User: The target is 4-aminobutyrate aminotransferase from Gammaproteobacteria, possibly just one domain: MKDGLLAIAEKHPEIGDVRGLGAMIAIELFEDGDHNKPDAKLTAEIVARARDKGLILLSCGPYYNVLRILVPLTIEDAQIRQGLEIISQCFDEAKQ

The starting antibody Fv is: VH: QVQLVQSGAEVKKPGSSVKVSCKASGYTFTNYVISWVRQAPGQGLEWIGGIAPKHDVVNYNAKFQGRVTITVDKSTTTAYMELSSLRSEDTAVYFCARDAFPYEDDQEDVWGQGTTVTVSS VL: DIQMTQSPSSLSASVGDRVTITCKASQSVFDYLAWYQQKPGKAPKFLIYAASRRVSGVPDRFSGSGSGTDFTLTISSLQPEDFATYFCQQEFETPSTFGQGTKLEIK

A model of the two together, with the target as the first chain:
Amino acid sequence: MKDGLLAIAEKHPEIGDVRGLGAMIAIELFEDGDHNKPDAKLTAEIVARARDKGLILLSCGPYYNVLRILVPLTIEDAQIRQGLEIISQCFDEAKQ
Amino acid sequence: QVQLVQSGAEVKKPGSSVKVSCKASGYTFTNYVISWVRQAPGQGLEWIGGIAPKHDVVNYNAKFQGRVTITVDKSTTTAYMELSSLRSEDTAVYFCARDAFPYEDDQEDVWGQGTTVTVSS
Amino acid sequence: DIQMTQSPSSLSASVGDRVTITCKASQSVFDYLAWYQQKPGKAPKFLIYAASRRVSGVPDRFSGSGSGTDFTLTISSLQPEDFATYFCQQEFETPSTFGQGTKLEIK
């Protein structure tokens, strides 16, 4: 999961950091990759778009700019790939 | 100097509403999250909700079940917290606080002085 | 909701002692943890943010450490003005939650 998210981050400068290992991963979002500009609006938009595609993400952090990804212990590789595809689509669509 | 100044104490009857103001000065208002926290007599601290004024993103503690509304007026650099359908359990000191910005050093301690809300019949 | 459990609930120590207060989260909060000091009748005073960063003006005898679920506030040489109740707060998941507090009394 984390390696797939790091690959997505290479295409999306708004992703400033990918944190965590194993079951819980956090992604910090910034306006245009500027660490002085946490992007709570983009974070809320990704949460909403992912939900519409069947993926549950949570907005976290004191500035509401953190996506929380909880990976079930029983998750299969196909489900991981589907989740990563949904996340990538959400970021692509938010650019529109 | 950075400061948050809250409105004065309120005595309310059950079932009514209260709106507490928090006037900010000495910093760029939209760059910081404002959180609302309360403390009942002899009790610990309870987070009510917070607002990011730059994006108008608001988060609430679900415990208040839609009874709370947090807003800002950017032109007066003032945050508001309104709690409706008041109960005796809502008797507390209500604080606003500016959240530290976790991506920089040299953050300041910024809390309002507190607003006592007493709910009694 | 993420539960924050502080220990001890109270302690007594002498001026000059090293004091350690712990805070345990029921789930990982990464480093989104703050520490506060509160004296009776006063607003809380912000000490530590991001688990380990001191707020401006906080004496360097206060330090925070930890990440994930286990966090520690340390006062390296206790001073008379450090009588207070100390709280941790997680700021990762909504609702943000506080520990129950640790009352520090000086012998």
């Amino acid at each position: 999961m984390k390696d797939g998210l790091l690959a997505i981050a290479e295409k999306h400068p708004e992703i400033g950091d990918v944190r965590g290992l194993g079951a819980m991963i956090a992604i910090e979002l910034f306006e245009d990759g500027d660490h002085n500009k946490p992007d709570a609006k983009l974070t809320a938009e990704i949460v909403a778009r992912a939900r519409d595609k069947g993926l549950i993400l949570l907005s976290c952090g004191p500035y509401y700019n953190v996506l929380r990804i909880l990976v079930p212990l029983t998750i299969e590789d196909a489900q991981i790939r589907q989740g990563l595809e949904i996340i990538s689509q959400c970021f692509d669509e938010a650019k529109q | 100097q950075v400061q948050l100044v809250q409105s004065g104490a309120e005595v309310k009857k059950p079932g009514s509403s209260v709106k507490v103001s928090c006037k900010a000065s000495g910093y760029t208002f939209t760059n910081y999250v404002i959180s609302w926290v309360r403390q009942a007599p002899g009790q610990g601290l309870e987070w009510i909700g917070g607002i990011a004024p730059k994006h108008d993103v608001v988060n609430y503690n679900a415990k208040f079940q839609g009874r709370v509304t947090i807003t800002v007026d950017k032109s007066t650099t003032t945050a508001y917290m309104e709690l409706s359908s008041l109960r005796s359990e809502d008797t507390a000191v209500y604080f606003c606080a500016r959240d530290a910005f976790p991506y920089e050093d040299d953050q300041e301690d910024v809390w309002g002085q507190g607003t006592t809300v007493t709910v009694s019949s | 909701d993420i539960q924050m459990t502080q220990s001890p609930s109270s302690l007594s120590a002498s001026v000059g002692d090293r004091v350690t207060i712990t805070c345990k989260a029921s789930q990982s909060v990464f480093d989104y943890l703050a520490w506060y000091q509160q004296k009776p009748g006063k607003a809380p005073k912000f000490l530590i943010y991001a688990a380990s960063r001191r707020v401006s003006g906080v004496p360097d005898r206060f330090s925070g450490s930890g990440s994930g679920t286990d966090f520690t506030l340390t006062i390296s040489s206790l001073q008379p003005e450090d009588f207070a109740t100390y709280f941790c707060q997680q700021e990762f998941e909504t609702p943000s939650t506080f520990g129950q507090g640790t009352k520090l009394e000086i012998k």

Where does it sit?

Reply: The site centers on the target's G61 to Y64 loop. On one side lie E31 and residues from H35 to K41; on the other, strand residues including R19, M24, E28 and R68. Numbering runs sequentially along each chain. Every structure and binding effect here is a computed prediction, not a measurement. Each variant is compared with the reference, the best design so far.

User: Do VH N59->M, VL F30->H and VL E93->M together weaken or strengthen binding?

Reply: They are predicted to weaken it greatly. In the reference, VH N59 rests against target Y64, VL F30 covers target R19, G20, M24 and A26, and VL E93 forms a salt bridge with target R68. The variant has no reliable pose, but losing a charge pair and hydrophobic cover could explain the drop.

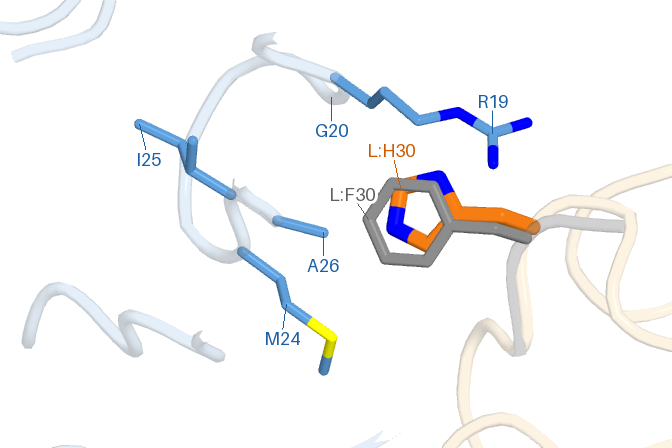
VL F30->H overlaid on the reference pose near target R19, M24 and A26, with the old side chain gray, the new orange and the target blue. Only one of the repeated predictions is pictured each time, with dashes for its possible hydrogen bonds; the description keeps to bonds found in a majority of the models.

User: Is VH N31->D with VH A52->Y and VL E91->Y likely to be harmful?

Reply: No, it is predicted to be neutral, so the reference stays. VH Y52 extends alanine's contact with target Y64 to P38, A40 and Y63. VH position 31 still grazes target Y63, and VL position 91 still meets target P62. However, VH K54 loses its salt bridge to target E31, perhaps offsetting the added packing.

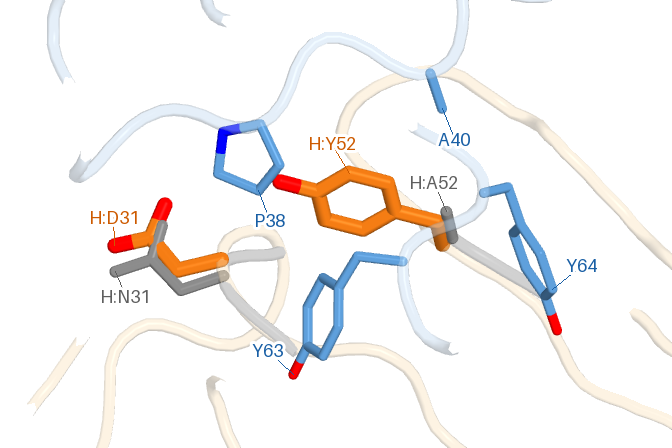
VH A52->Y and VH N31->D with target P38, A40, Y63 and Y64.

User: Would VH G50->A with VL F30->R raise or lower binding?

Reply: Lower it sharply, by prediction. VH G50 has a backbone hydrogen bond with target Y64, and VL F30 lies against target R19 and its neighbors. The new contacts are uncertain, but a methyl may crowd the glycine's spot, and arginine may repel target R19.

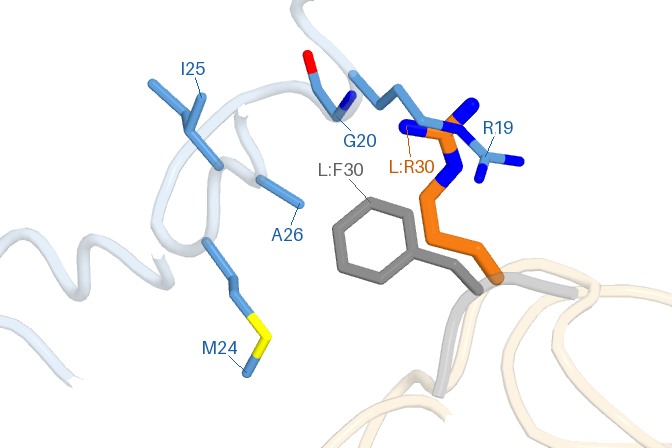
VL F30->R overlaid on the reference pose beside target R19, G20, M24 and A26.

User: VH A52->G plus VH D99->N: good idea or bad idea for binding?

Reply: Bad idea; predicted binding drops. VH A52 touches target Y64, while VH D99 packs against target Y63 and shares a backbone hydrogen bond with it. The variant cannot be placed confidently. Glycine may remove packing and loosen CDR-H2, though the asparagine could also contribute.

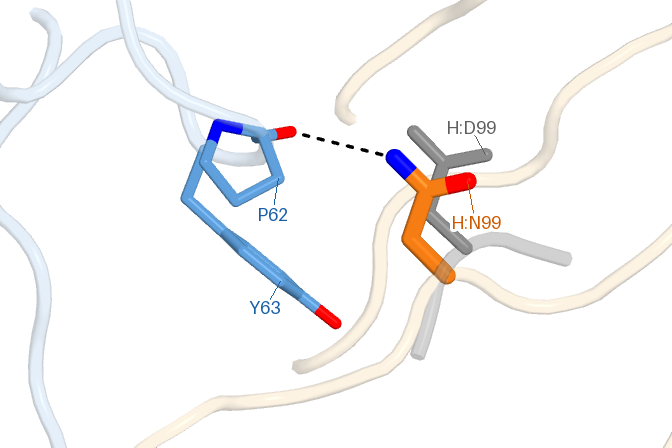
VH D99->N beside target P62 and Y63.

User: Does VH Y32->K with VL F92->H weaken or strengthen binding?

Reply: It weakens modelled binding severely. VH Y32 only brushes target Y63, but VL F92 sits against target M24, C60 and R68, with a backbone-to-backbone hydrogen bond to G61. No dependable pose emerges; a smaller, polar histidine plausibly suits that largely greasy patch poorly.

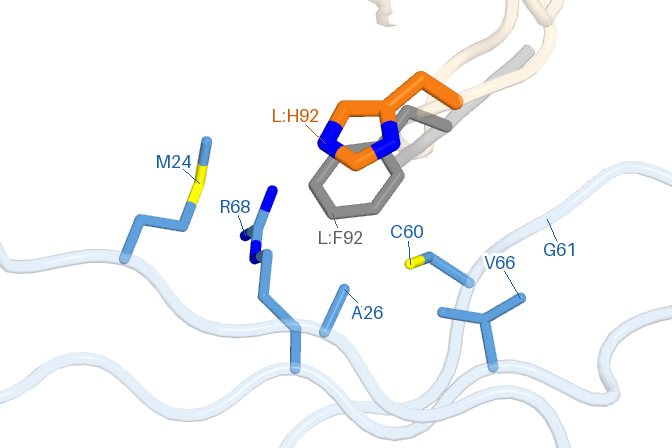
VL F92->H among target M24, C60, G61 and R68.

User: Are VH I51->D and VL F92->P likely to harm binding?

Reply: Yes, the expected harm is large. VH I51 hardly reaches target Y64, so aspartate may instead disturb the antibody's own packing. Proline removes the VL F92 ring and could distort the backbone that meets target G61. The variant's geometry is too uncertain to confirm either.

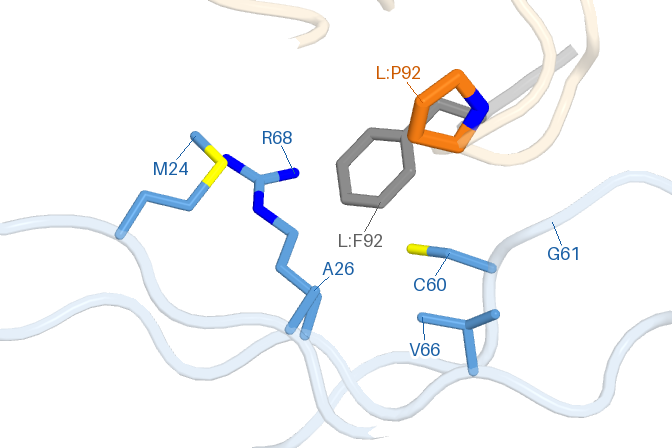
VL F92->P overlaid on the reference pose near target M24, C60, G61 and R68.

User: Relative to the reference, would VL D31->W and VL E93->W raise or lower binding?

Reply: They are expected to lower it. VL D31 pairs with target R19, and VL E93 with target R68. Where the tryptophans settle is unclear, but neither can form a salt bridge, which suggests that at least one of these charges matters.

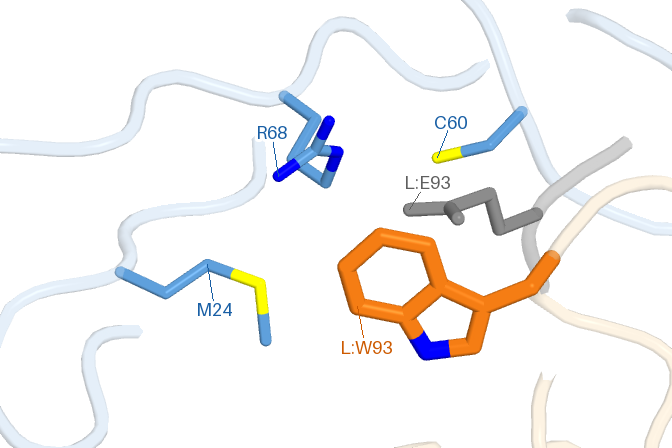
VL E93->W beside target M24, C60 and R68.

User: VH V33->M with VL E91->D: good or bad for binding?

Reply: Bad; computed binding falls steeply. VH V33 nestles against target Y63 and Y64, and VL E91 against target P62. With no trustworthy new pose, one can only infer that methionine is too long, aspartate too short, or both.

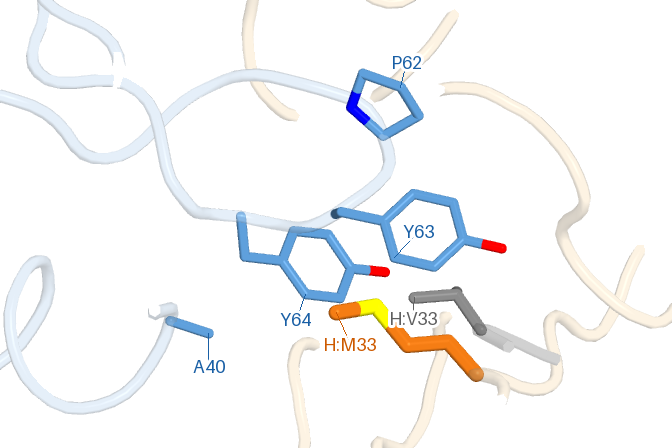
VH V33->M overlaid on the reference pose near target P62, Y63 and Y64.

User: Do VH D99->V and VH A100->P weaken or strengthen binding?

Reply: They strengthen predicted binding, and this variant becomes the reference. VH V99 keeps the packing and backbone hydrogen bond with target Y63, which VH P100, like alanine, only skims. VH Y103 loses its hydrogen bond to target E28, and VL Y32 its contact with target G61, so contacts don't explain the gain. Perhaps an uncharged side chain suits the tyrosine ring, or proline steadies CDR-H3.

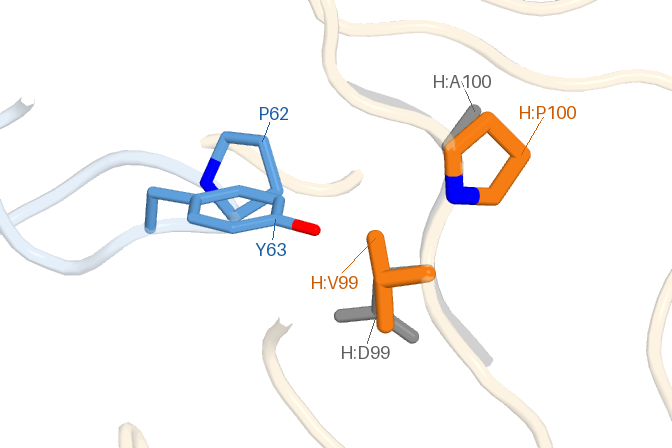
VH D99->V and VH A100->P beside target P62 and Y63.

User: Is VH G50->V with VL E91->I likely to be harmful?

Reply: Yes, very harmful in the prediction. VH G50 now only just reaches target Y64, while VL E91 leans on target P62. The variant's placement is unresolved, but branched side chains may fit poorly so near this target loop.

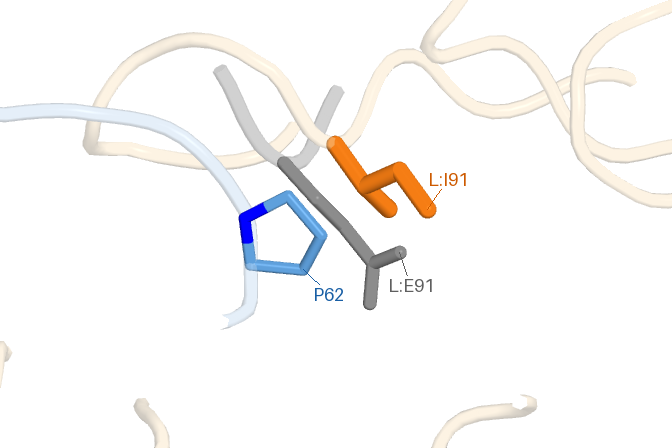
VL E91->I beside target P62.

User: Would VH F101->L with VH E104->K raise or lower binding?

Reply: It is expected to raise it, and both mutations carry forward. VH L101 keeps phenylalanine's contacts with target P38 and Y63 but drops N36, which VH position 104 grazes before and after. VH Y103 regains its hydrogen bond to target E28 and meets H35, while losing its bond to N65. VL Y32 gains a hydrogen bond to target R19, and VH H55 leaves target D39. The benefit may come from this wider resettling.

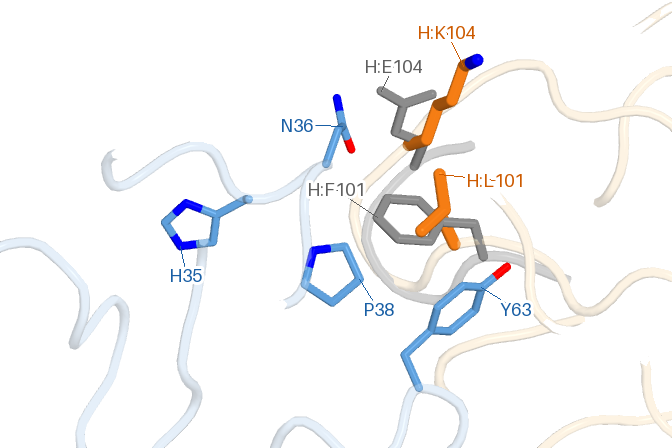
VH F101->L and VH E104->K with target H35, N36, P38 and Y63.

User: VH V33->Y plus VH P100->A: good idea or bad?

Reply: Bad; predicted binding drops a long way. Both positions keep their contacts, but neighbors suffer. VH H55 loses its hydrogen bond to target E31, VH V57 leaves target Y64, and VH P102 leaves target Y63, although VH Y103 gains a bond to target R19. The bulky tyrosine may shift the interface, or CDR-H3 may slacken.

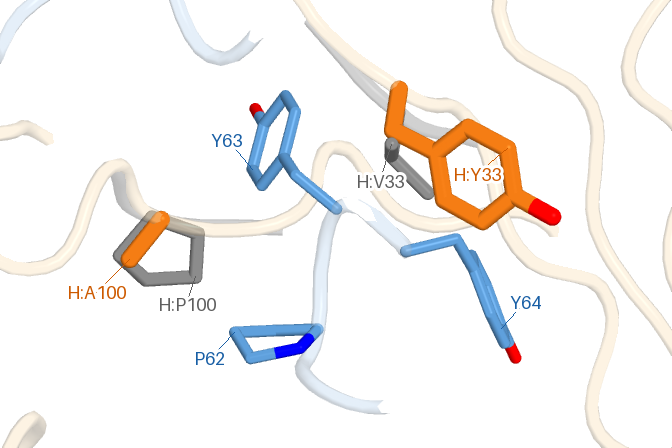
VH V33->Y and VH P100->A with target P62, Y63 and Y64.

User: Do VH A52->Y, VH H55->F and VH Y103->H weaken or strengthen binding?

Reply: They strengthen modelled binding, giving a new reference. Where alanine made only glancing contact, VH Y52 lies against target P38, A40 and Y63 and hydrogen bonds to the P38 backbone. VH F55 gives up histidine's hydrogen bond to target E31, but spreads from K41 across E31, D39 and A40. VH H103 preserves tyrosine's contacts with target E28, F30 and H35, and VH K104 settles onto target N36. Broader CDR-H2 packing is a plausible cause, though no mutation is isolated.

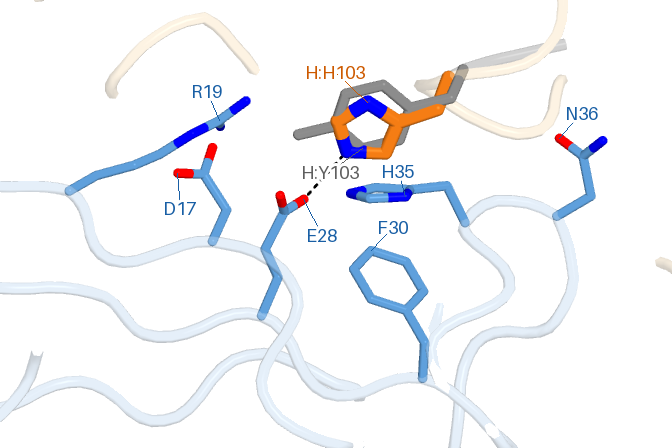
VH Y103->H among target E28, F30 and H35.

User: Is VH V33->W with VH H103->T likely to hurt?

Reply: Yes, a large loss is predicted, with no convincing pose. Tryptophan may overfill valine's space beside target Y63 and Y64. Threonine is probably too short to reproduce histidine's hydrogen bond to target E28 and its packing against target F30 and H35.

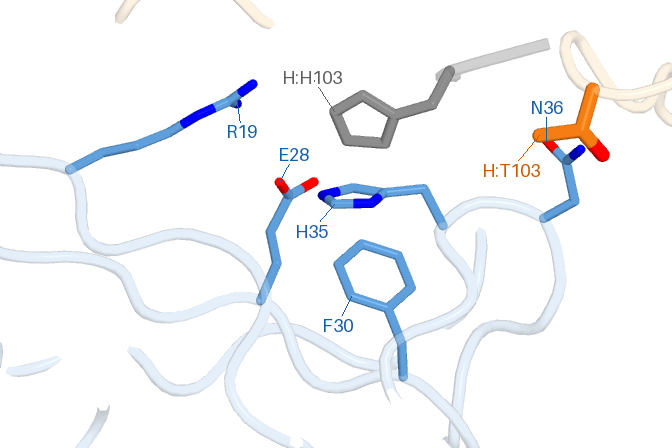
VH H103->T overlaid on the reference pose near target E28, F30 and H35.

User: Would VH P100->V, VH L101->Y and VH P102->A raise or lower binding?

Reply: Lower it, according to the prediction. VH Y101 adds contact with target N36 and a hydrogen bond to the H35 backbone, and VL F30 reaches target L21. But VH A102 loses proline's hold on target Y63, while VH position 100 stays peripheral. Removing both prolines may leave the loop too flexible.

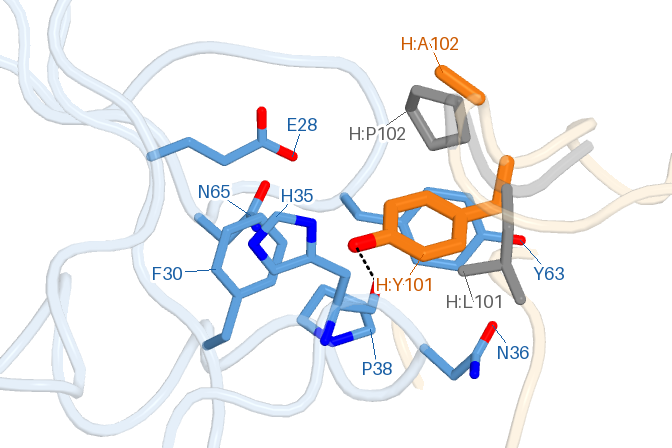
VH L101->Y and VH P102->A with target H35, N36, P38 and Y63.

User: VH V33->L and VH F55->L: good or bad for binding?

Reply: Bad; expected binding drops. VH L33 keeps valine's contacts, but VH L55 no longer reaches target E31. VH Y52 also loses target A40 and its hydrogen bond to P38, although VL F30 gains target L21. Either leucine could be unsettling CDR-H2.

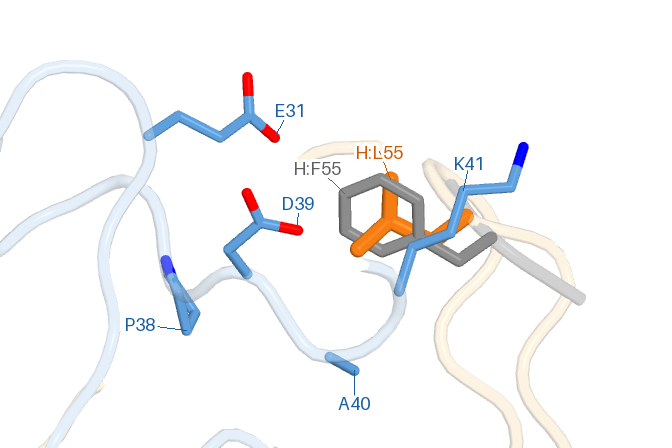
VH F55->L beside target E31, D39, A40 and K41.

User: Does VH V33->L with VH P100->W weaken or strengthen binding?

Reply: It weakens computed binding. VH L33 again holds target Y63 and Y64, and VH W100 merely skirts target P62 and Y63. VH P102 slides from target Y63 to P62, VH V57 loses target A40, and VL Y32 loses its bond to target R19, while VL F30 gains target L21. The extra bulk seems to displace neighbors for little return.

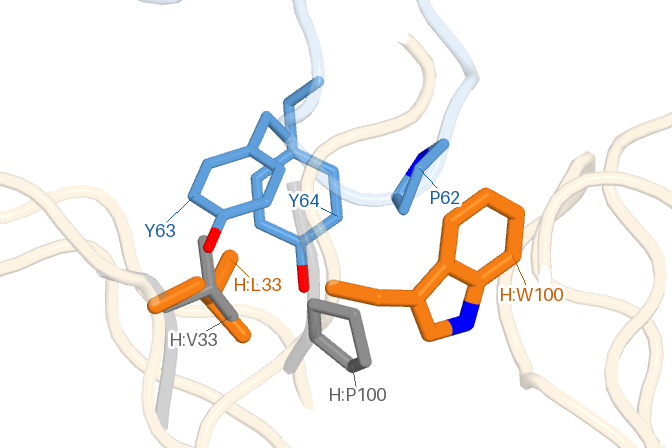
VH V33->L and VH P100->W with target P62, Y63 and Y64.

User: Is VH L101->Y with VL Y32->W likely to be harmful?

Reply: No, predicted binding holds about steady, and the reference stays. VH Y101 again adds target N36 and a bond to the H35 backbone. VL W32 packs against target R19, P62 and V66 but lacks tyrosine's hydrogen bonds to R19 and E28. VH P102 gains target P62, while VH Y52 loses its bond to target P38 and VH H103 leaves target H35. Gains and losses may cancel.

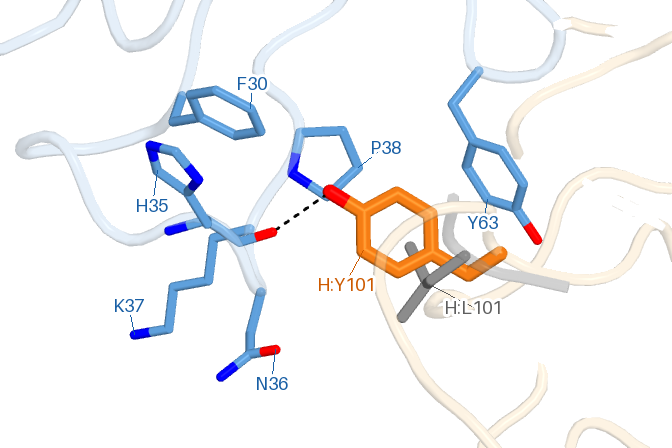
VH L101->Y near target H35, N36, P38 and Y63.

User: Which design comes out best overall?

Reply: The one carrying VH A52->Y, H55->F, D99->V, A100->P, F101->L, Y103->H and E104->K, with VL unchanged. It is predicted to bind far better than the start, with moderate confidence in its interface.

Its sequence is: VH: QVQLVQSGAEVKKPGSSVKVSCKASGYTFTNYVISWVRQAPGQGLEWIGGIYPKFDVVNYNAKFQGRVTITVDKSTTTAYMELSSLRSEDTAVYFCARVPLPHKDDQEDVWGQGTTVTVSS VL: DIQMTQSPSSLSASVGDRVTITCKASQSVFDYLAWYQQKPGKAPKFLIYAASRRVSGVPDRFSGSGSGTDFTLTISSLQPEDFATYFCQQEFETPSTFGQGTKLEIK

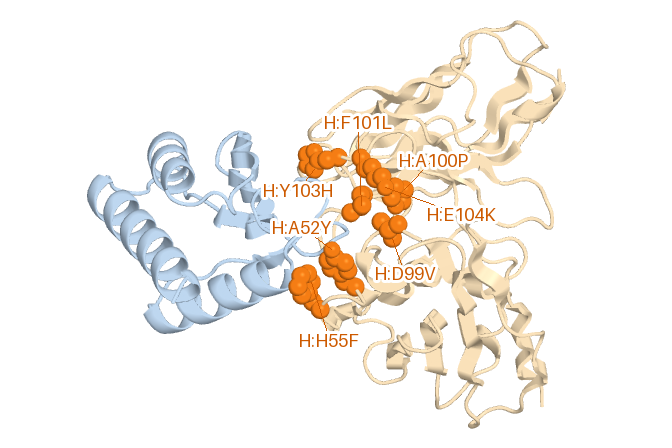
The whole final complex, with the target pale blue, the binder pale orange and side chains that differ from the start as orange spheres.

User: What does this target want from a binder?

Reply: The mutations come in groups, so single-position preferences are inferences. Around target P62, Y63 and Y64, the predictions favor compact nonpolar residues: VH V33, V99, L101 and P102, with VH P100 probably shaping the loop. Along target P38 to K41, they favor aromatic VH Y52 and F55, beside a positive VH K54 for target E31. At VH position 103, a ring able to hydrogen bond suits target E28 and F30.

On the strands, they favor hydrophobic rings at VL F30 and F92 over target M24, and acidic VL D31 and E93 opposite target R19 and R68. They argue against enlarging VH V33 or G50, removing the CDR-H3 prolines, replacing those VL phenylalanines with polar residues or proline, and giving up the salt bridges to the target's arginines.